The starting design was a nanobody (VHH) modelled against a DUF4177 domain-containing protein from Lichenibacterium. None of the binders described here was made or assayed, so all structures and effects on binding are predictions.

Target sequence: MTYRIVARNSDASTGIAKPTAAEALQAVRQLHGAGYRLTAIIDDDGDAVPVETLEELARREGGASH

Starting nanobody: QVQLVESGGGLVQAGGSLRLSCAVSGRTSSVKAVGWFRQAPGKEREFVAGIWWSAGITYVADSAKGRFTISRDNAKNSVYLQMDSLKPEDTALYYCAAGVNFDFFTLNDEDNYDYWGQGTQVTVSS

The two are predicted to dock like this:
């Protein structure tokens, strides 16, 4: 499963692909730190994924049993 | 393998309009982004507009903002560049390009595009 993060700043529109929701969230944070604003997160079906949904998916991937 | 063919170029007077087409064929399911670039004589090739294929998100260079619109037709695997309010400085060879691999991809970076069309000439007379 691949997530594509599209973000922009004043000069560019940039996309990054990550294989997991957890890695995609990390990429969103890194892009924010680099001055980009998030435009969309796109799944393998081409559908937009809200950040809140991506956060939930990342928790499920971790399989945290506490 | 992806092939791109541009069409719709020609001679037009300043203030006029043209619509360029980019027909995308081959392994079209691998295409992630399509961009339009142009090169005027004696100048470096420059980005005009691009589209993220699946989401339809567009980005237009400042020089074309408000005058040019990029769009797609998924059924025909085609991308269009509508050029309005044309100026003599828009005279150039216009290329479409496709990016198929995107671990990291910047729409306006020509080095990120894997496949290129042969170009279509746009000439705007004053």
């Amino acid at each position: 499963m691949t997530y594509r993060i599209v973000a922009r700043n004043s000069d560019a529109s940039t996309g990054i692909a990550k294989p997991t929701a957890a890695e995609a969230l990390q990429a969103v944070r890194q892009l924010h730190g680099a001055g980009y604003r998030l435009t969309a997160i796109i799944d393998d079906d081409g559908d937009a994924v809200p950040v809140e949904t991506l956060e939930e998916l990342a928790r499920r991937e971790g399989g945290a049993s506490h | 393998q992806v092939q791109l063919v541009e069409s719709g170029g020609g001679l037009v007077q300043a203030g006029g309009s043209l619509r360029l087409s980019c027909a995308v064929s081959g392994r079209t399911s691998s295409v992630k982004a399509v961009g339009w670039f142009r090169q005027a004589p004696g100048k470096e090739r420059e980005f005009v507009a691009g589209i993220w294929w699946s989401a339809g998100i567009t980005y237009v260079a400042d020089s074309a903002k408000g005058r040019f619109t990029i769009s797609r037709d998924n059924a025909k695997n085609s991308v269009y560049l509508q050029m309005d309010s044309l100026k003599p400085e828009d005279t150039a060879l216009y290329y479409c390009a496709a990016g198929v691999n995107f671990d990291f991809f910047t729409l306006n970076d020509e080095d990120n595009y894997d496949y290129w069309g042969q170009g279509t000439q746009v000439t705007v007379s004053s």

Residues are numbered sequentially along each chain, without an antibody numbering scheme. The binder's CDR3 ran alongside a target strand, with D103, F105 and L107 pairing backbone to backbone with target A17, G15 and S13, respectively. From CDR2, W52 lay against target V6, T14 and G15 and hydrogen-bonded to target S13, while Y59 covered the neighbouring turn. Each variant was built on and compared with the best design at that point, called the reference.

The first variant was K32->Q/F104->Y. In CDR1, K32 had rested against the like-charged target R4, and in CDR3, F104 had lain on target T14 and I16. The variant was predicted to be a stronger binder and became the reference. Q32 hydrogen-bonded to target R4, while Y104 kept the same packing partners. Replacing charge repulsion with a hydrogen bond plausibly helped, although the edits were not separated.

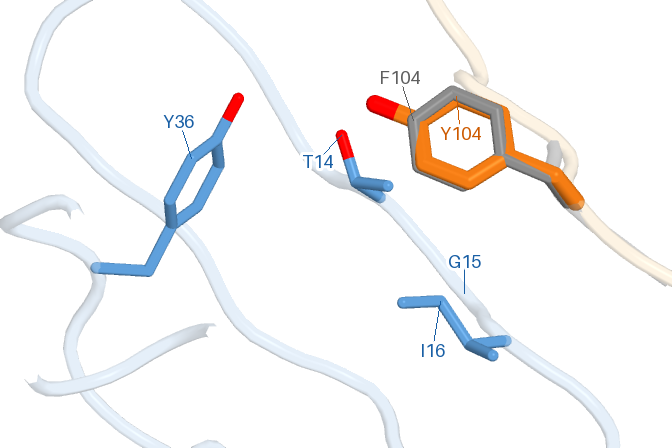
F104->Y near target T14, G15, I16 and Y36, with the old side chain gray, the new one orange and target residues blue. Throughout, dashed lines are the polar contacts of just the one model drawn; the text counts only contacts that most of the models share.

D103->Q/L107->H changed both ends of the paired CDR3 segment, where D103 bonded to the backbone of target A17 and L107 both paired with and packed against target S13. Grafting these edits onto the reference greatly loosened its predicted grip, and they were dropped. The variant could not be placed reliably on the target. Either side chain may have disturbed the strand pairing.

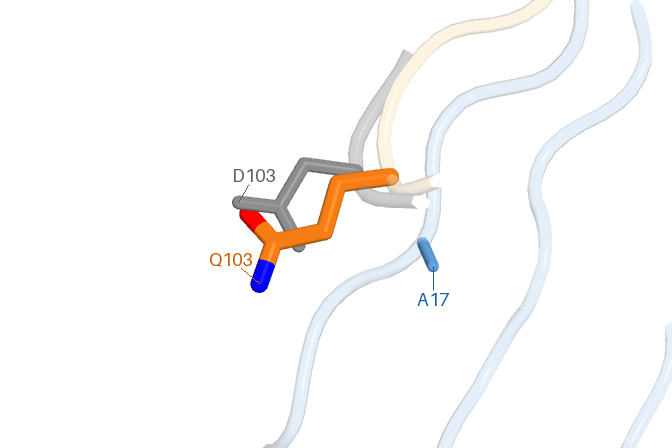
D103->Q beside target A17.

F102->L shortened a CDR3 side chain that leaned on target R4. The edit had a roughly neutral influence on predicted binding and was not retained. L102 formed a hydrogen bond involving backbone with target R4, suggesting that the aromatic ring was dispensable.

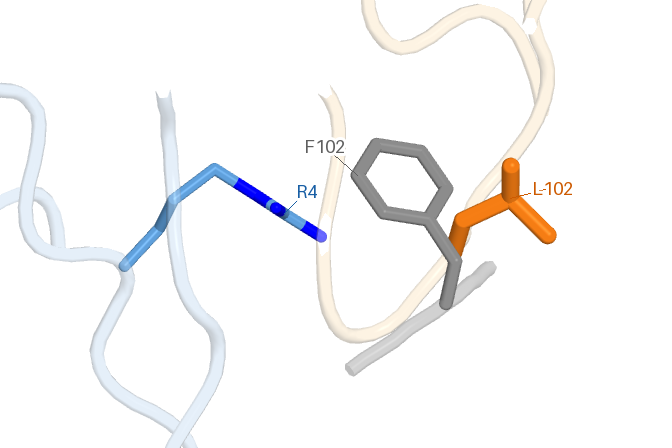
F102->L beside target R4.

Y59->F removed the hydroxyl from a CDR2 ring that covered target R8, D11, A12 and S13 and hydrogen-bonded to the backbone of target S10, D11 and A12. Predictions indicated that this variant may well bind more tightly, and it became the reference. F59 kept the packing without the hydrogen bonds. A hydroxyl must shed water to enter an interface, and its bonds here may not have repaid that cost.

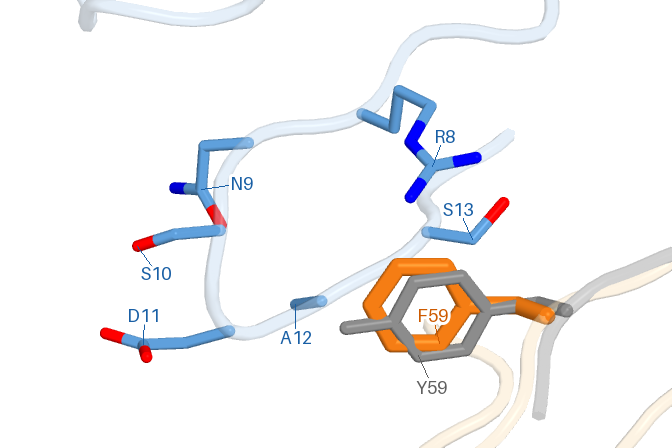
Y59->F against the target segment from R8 to S13.

In A55->V/F102->Q, the original CDR2 alanine touched target I42, and the CDR3 phenylalanine only grazed target R4, G15 and A17. For predicted binding, the pair was beneficial and was carried forward. V55 stayed on target I42, and Q102 made a hydrogen bond involving backbone with target R4. Binder S54 gained a bond to the backbone of target G46, while binder I57 exchanged contact with target V6 for A40. A fuller hydrophobic fit and a small CDR2 adjustment could have contributed, but neither edit could be credited alone.

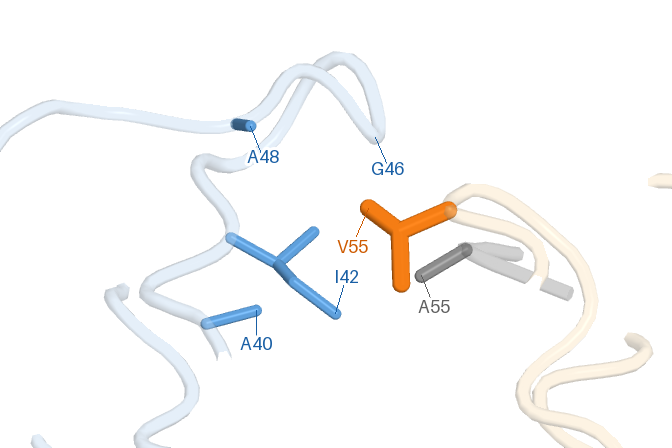
A55->V near target A40, I42, G46 and A48.

S54->P/V55->T altered that same part of CDR2, where S54 bonded to target G46 and V55 met target I42. The variant was a weaker binder in the model and was set aside. P54 held no consistent contact, T55 remained on target I42, and binder I57 lost target A40. Proline cannot donate a hydrogen bond, and threonine brings a hydroxyl to a hydrophobic contact, so either could have been costly.

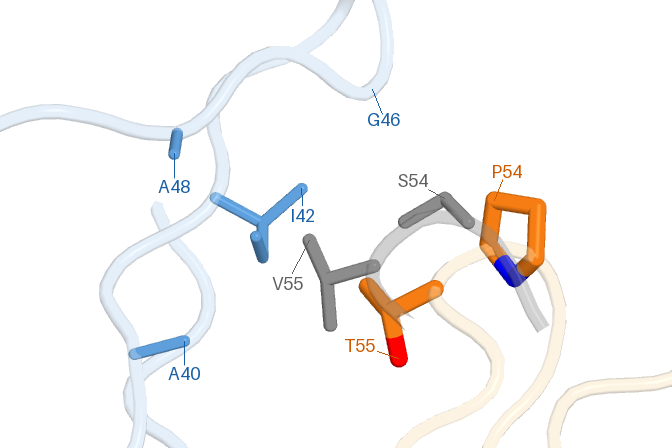
S54->P/V55->T near target A40, I42, G46 and A48.

T106->I/L107->R replaced the threonine that hydrogen-bonded to target T14 and the leucine on target S13. Introducing the pair sharply weakened the modelled hold, and the reference stood. No dependable binding pose emerged. Isoleucine lacks the hydroxyl, and arginine adds length and charge, either of which might have unsettled the paired strand.

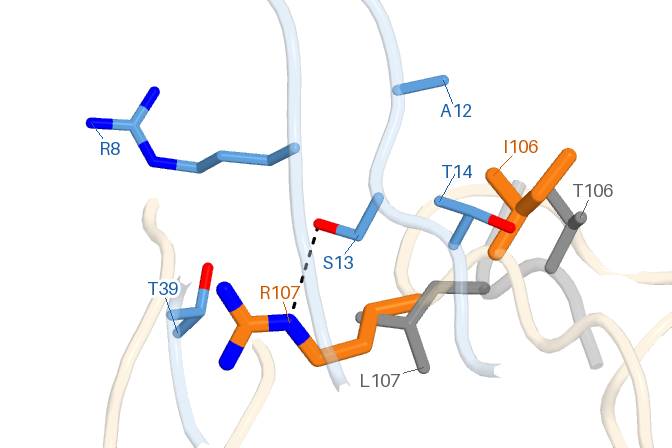
T106->I/L107->R near target R8, A12, S13, T14 and T39.

Y104->H/N108->F exchanged the ring on target T14 and I16, along with a CDR3 asparagine that touched target A12 and bonded to the backbone of target D11 and S13. Together, the edits had little influence on expected binding and were not kept. H104 packed on target I16 only, F108 retained target A12 without the hydrogen bonds, and binder Q32 gained packing against target R4. The asparagine's bonds therefore seemed replaceable, though gains and losses may have cancelled.

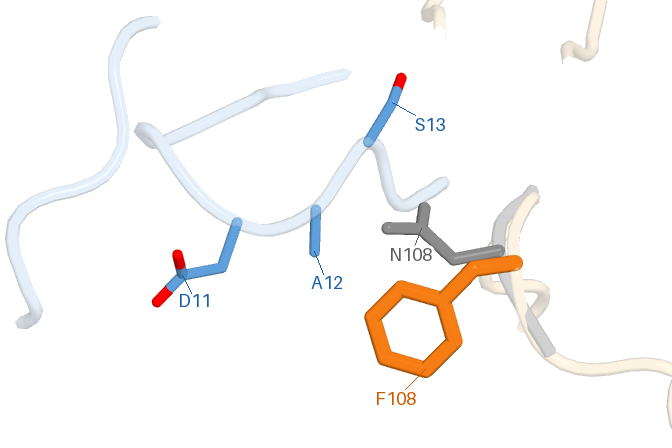
N108->F beside target D11, A12 and S13.

L107->I moved the branch point of the side chain lying on target S13. Taken alone, this variant was predicted to bind about as tightly as the reference, which stayed in place. I107 preserved both the backbone pairing and the packing, presumably because it matches leucine in size and hydrophobicity.

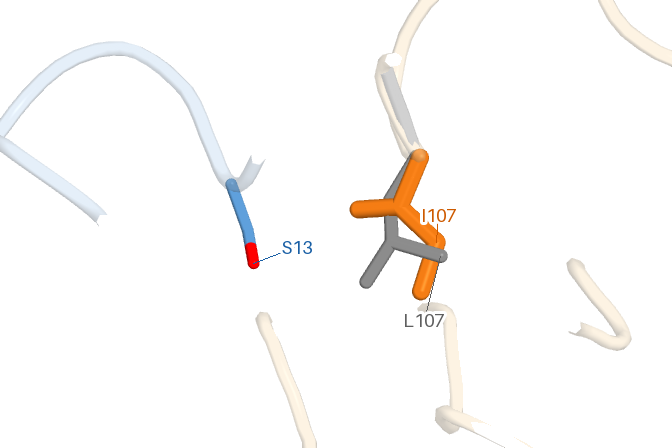
L107->I beside target S13.

T106->H/L107->K again changed the residues facing target T14 and S13. For computed binding, the combination was very harmful and was discarded. The model gave no trustworthy placement. Given the tolerance for isoleucine, a charged side chain at binder position 107 was a plausible cause, but H106 could not be excluded.

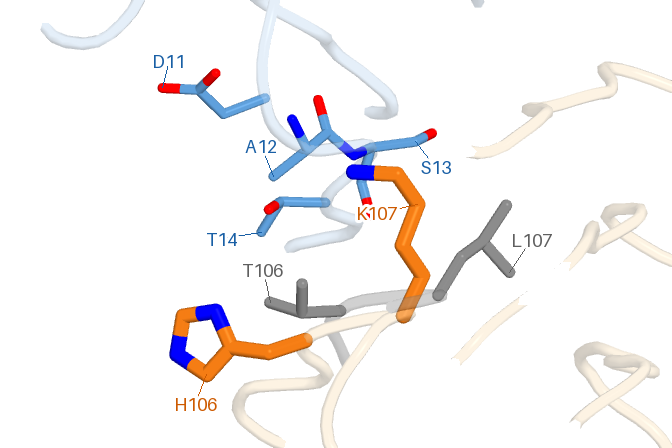
T106->H/L107->K, laid onto the earlier design's pose, near target D11, A12, S13 and T14.

F59->Y/Y104->G restored the hydroxyl to the ring over the target turn and removed the side chain covering target T14 and I16. This variant was predicted to be a much weaker binder and was not adopted. Y59 recovered its hydrogen bonds, and binder F105 gained one involving backbone with target T14, but G104 merely brushed target R4, G15 and I16. Tyrosine had already fared worse at position 59, and glycine probably added to the loss by giving up packing and making CDR3 more flexible.

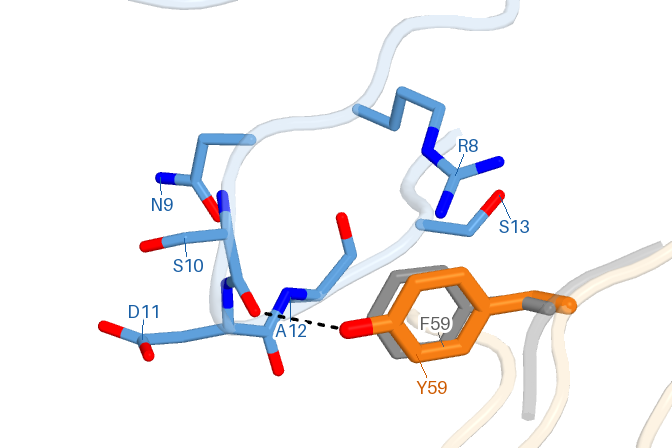
F59->Y against the target segment from R8 to S13.

W52->I/Y104->T/N108->L replaced the tryptophan spanning target V6 and S13 to G15, the tyrosine on target T14 and I16, and the asparagine by target D11 to S13. These edits greatly loosened the predicted grip and were abandoned. The binder's position became uncertain. Removing large rings from around the same target strand likely cost too much packing, although the individual shares were unknown.

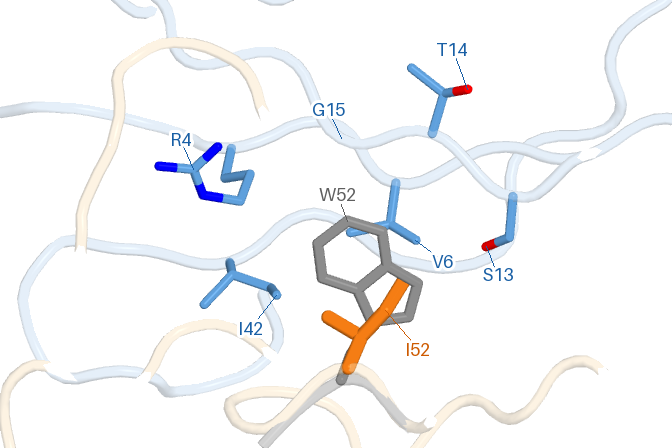
W52->I, laid onto the earlier design's pose, near target R4, V6, S13, T14, G15 and I42.

D103->W/N108->K changed the aspartate paired with target A17 and the asparagine bonded to the target turn. The edits were about neutral for modelled binding, leaving the reference unchanged. W103 kept the backbone pairing and extended its packing to target K18 and P19, while K108 formed a salt bridge with target D11 and lost the bond to target S13. The added contacts brought no evident gain, perhaps because they lay at the edges of the interface.

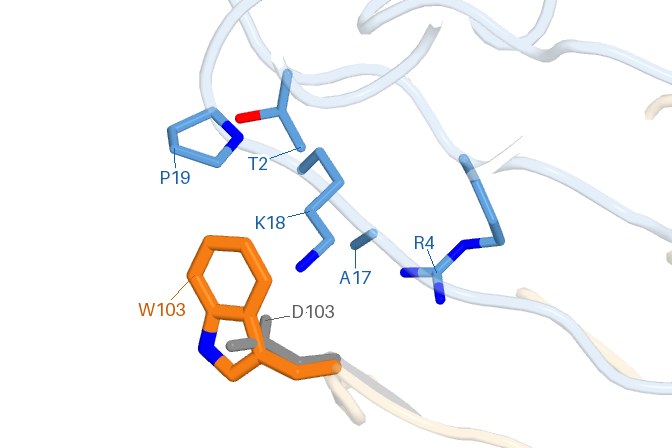
D103->W near target T2, R4, A17, K18 and P19.

I57->V/T106->E/N108->T combined a CDR2 edit over target T39 and A40 with changes to the threonine bonded to target T14 and the asparagine at target D11 to S13. By prediction, this variant may well bind more tightly, and it became the reference. E106 kept a bond to target T14, added one to the backbone of target S13 and packed on target A12. V57 and T108 made only glancing contact, and binder framework residue D62 came near the like-charged target D11. The longer glutamate may have taken over the asparagine's role, though the edits were assessed only together.

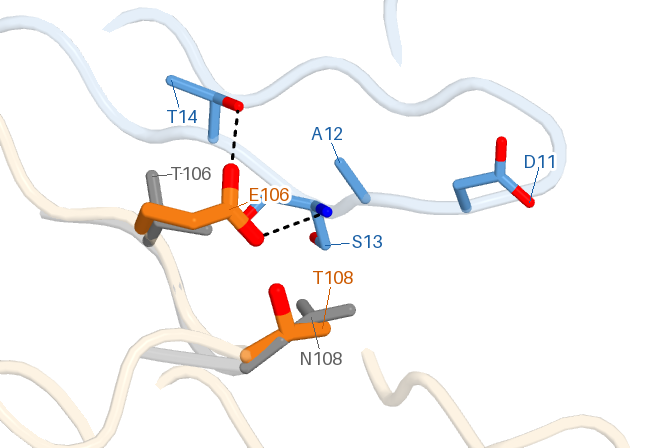
T106->E/N108->T beside target D11, A12, S13 and T14.

Y104->F/F105->M removed the hydroxyl from the ring on target T14 and I16 and replaced the phenylalanine paired with target G15. For predicted binding, the pair was harmful and was not retained. Both new residues kept the same partners, so the contacts did not explain the decline.

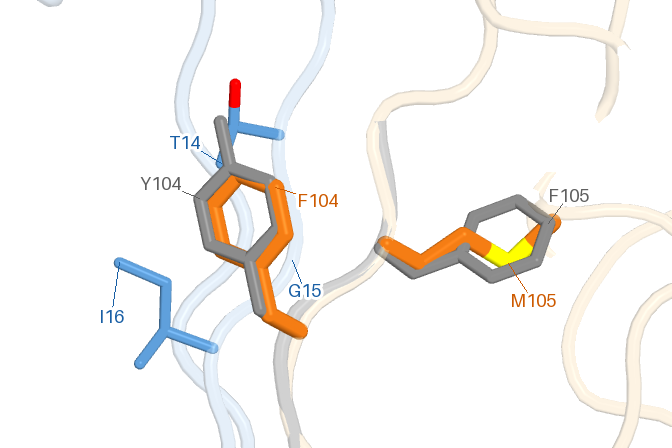
Y104->F/F105->M beside target T14, G15 and I16.

S54->R/F105->S/L107->Y changed the serine at target G46 and the residues paired with target G15 and S13. The variant was computed to be a far weaker binder and was dropped. No reliable complex was obtained. Crowding by arginine or tyrosine, or loss of the F105 ring, could each have been responsible.

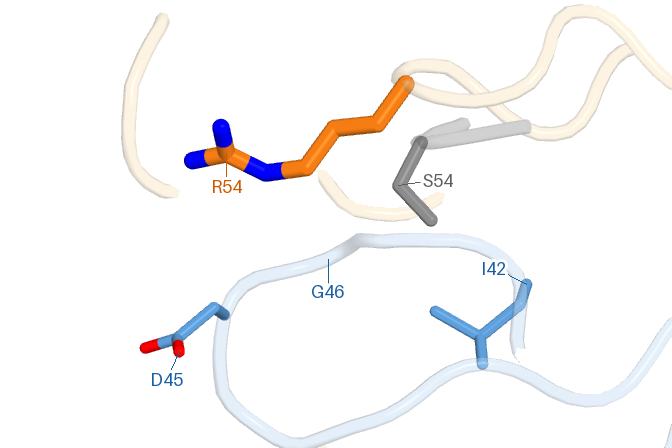
S54->R near target I42, D45 and G46.

E106->F replaced the glutamate that touched target A12 and hydrogen-bonded to target S13 and T14. Grafting it onto the reference loosened the expected grip, and glutamate was kept. F106 only packed on target T14. Binder F105 gained a hydrogen bond involving backbone with that residue, while binder Y104 lost contact with it. The ring apparently could not make up for the glutamate's polar interactions.

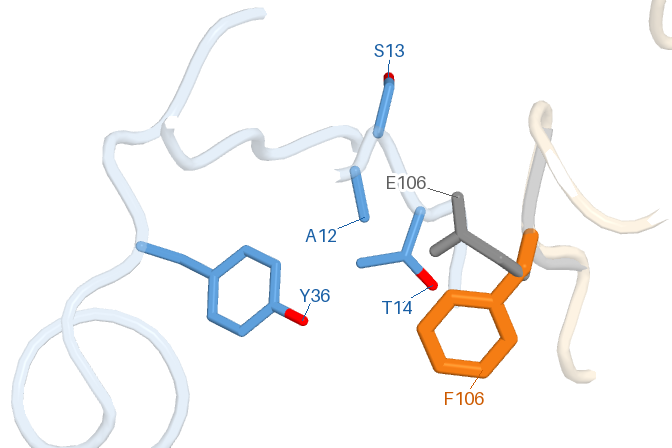
E106->F near target A12, S13, T14 and Y36.

The best design overall carried K32->Q/A55->V/I57->V/Y59->F/F102->Q/F104->Y/T106->E/N108->T. It was predicted to bind far better than the start, with a confidently modelled interface.

Final nanobody: QVQLVESGGGLVQAGGSLRLSCAVSGRTSSVQAVGWFRQAPGKEREFVAGIWWSVGVTFVADSAKGRFTISRDNAKNSVYLQMDSLKPEDTALYYCAAGVNQDYFELTDEDNYDYWGQGTQVTVSS

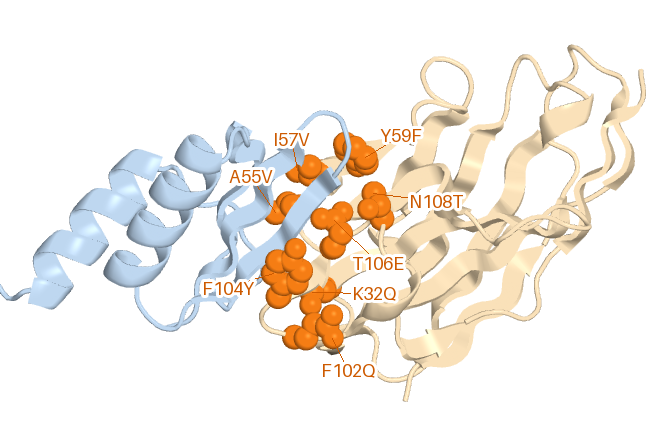
The whole final complex, with the target pale blue, the binder pale orange and side chains that differ from the start as orange spheres.

The predictions favored a binder whose CDR3 paired through positions 103, 105 and 107 with target A17, G15 and S13. Along that segment, they favored a ring at 104 over target I16, phenylalanine at 105, a hydrogen-bonding side chain such as glutamate at 106, and leucine or isoleucine at 107. Binder positions 102, 103 and 108 appeared more permissive. Around the segment, the favored set comprised W52 over the target strand, S54 at target G46, a small hydrophobic residue at 55 against target I42, phenylalanine at 59 over the turn, and neutral Q32 beside target R4.

Single edits argued against tyrosine at binder position 59 and phenylalanine at 106. Evidence from combined edits also discouraged charged or aromatic residues at 107, proline or arginine at 54, and shrinking the side chains at 52, 104 or 105.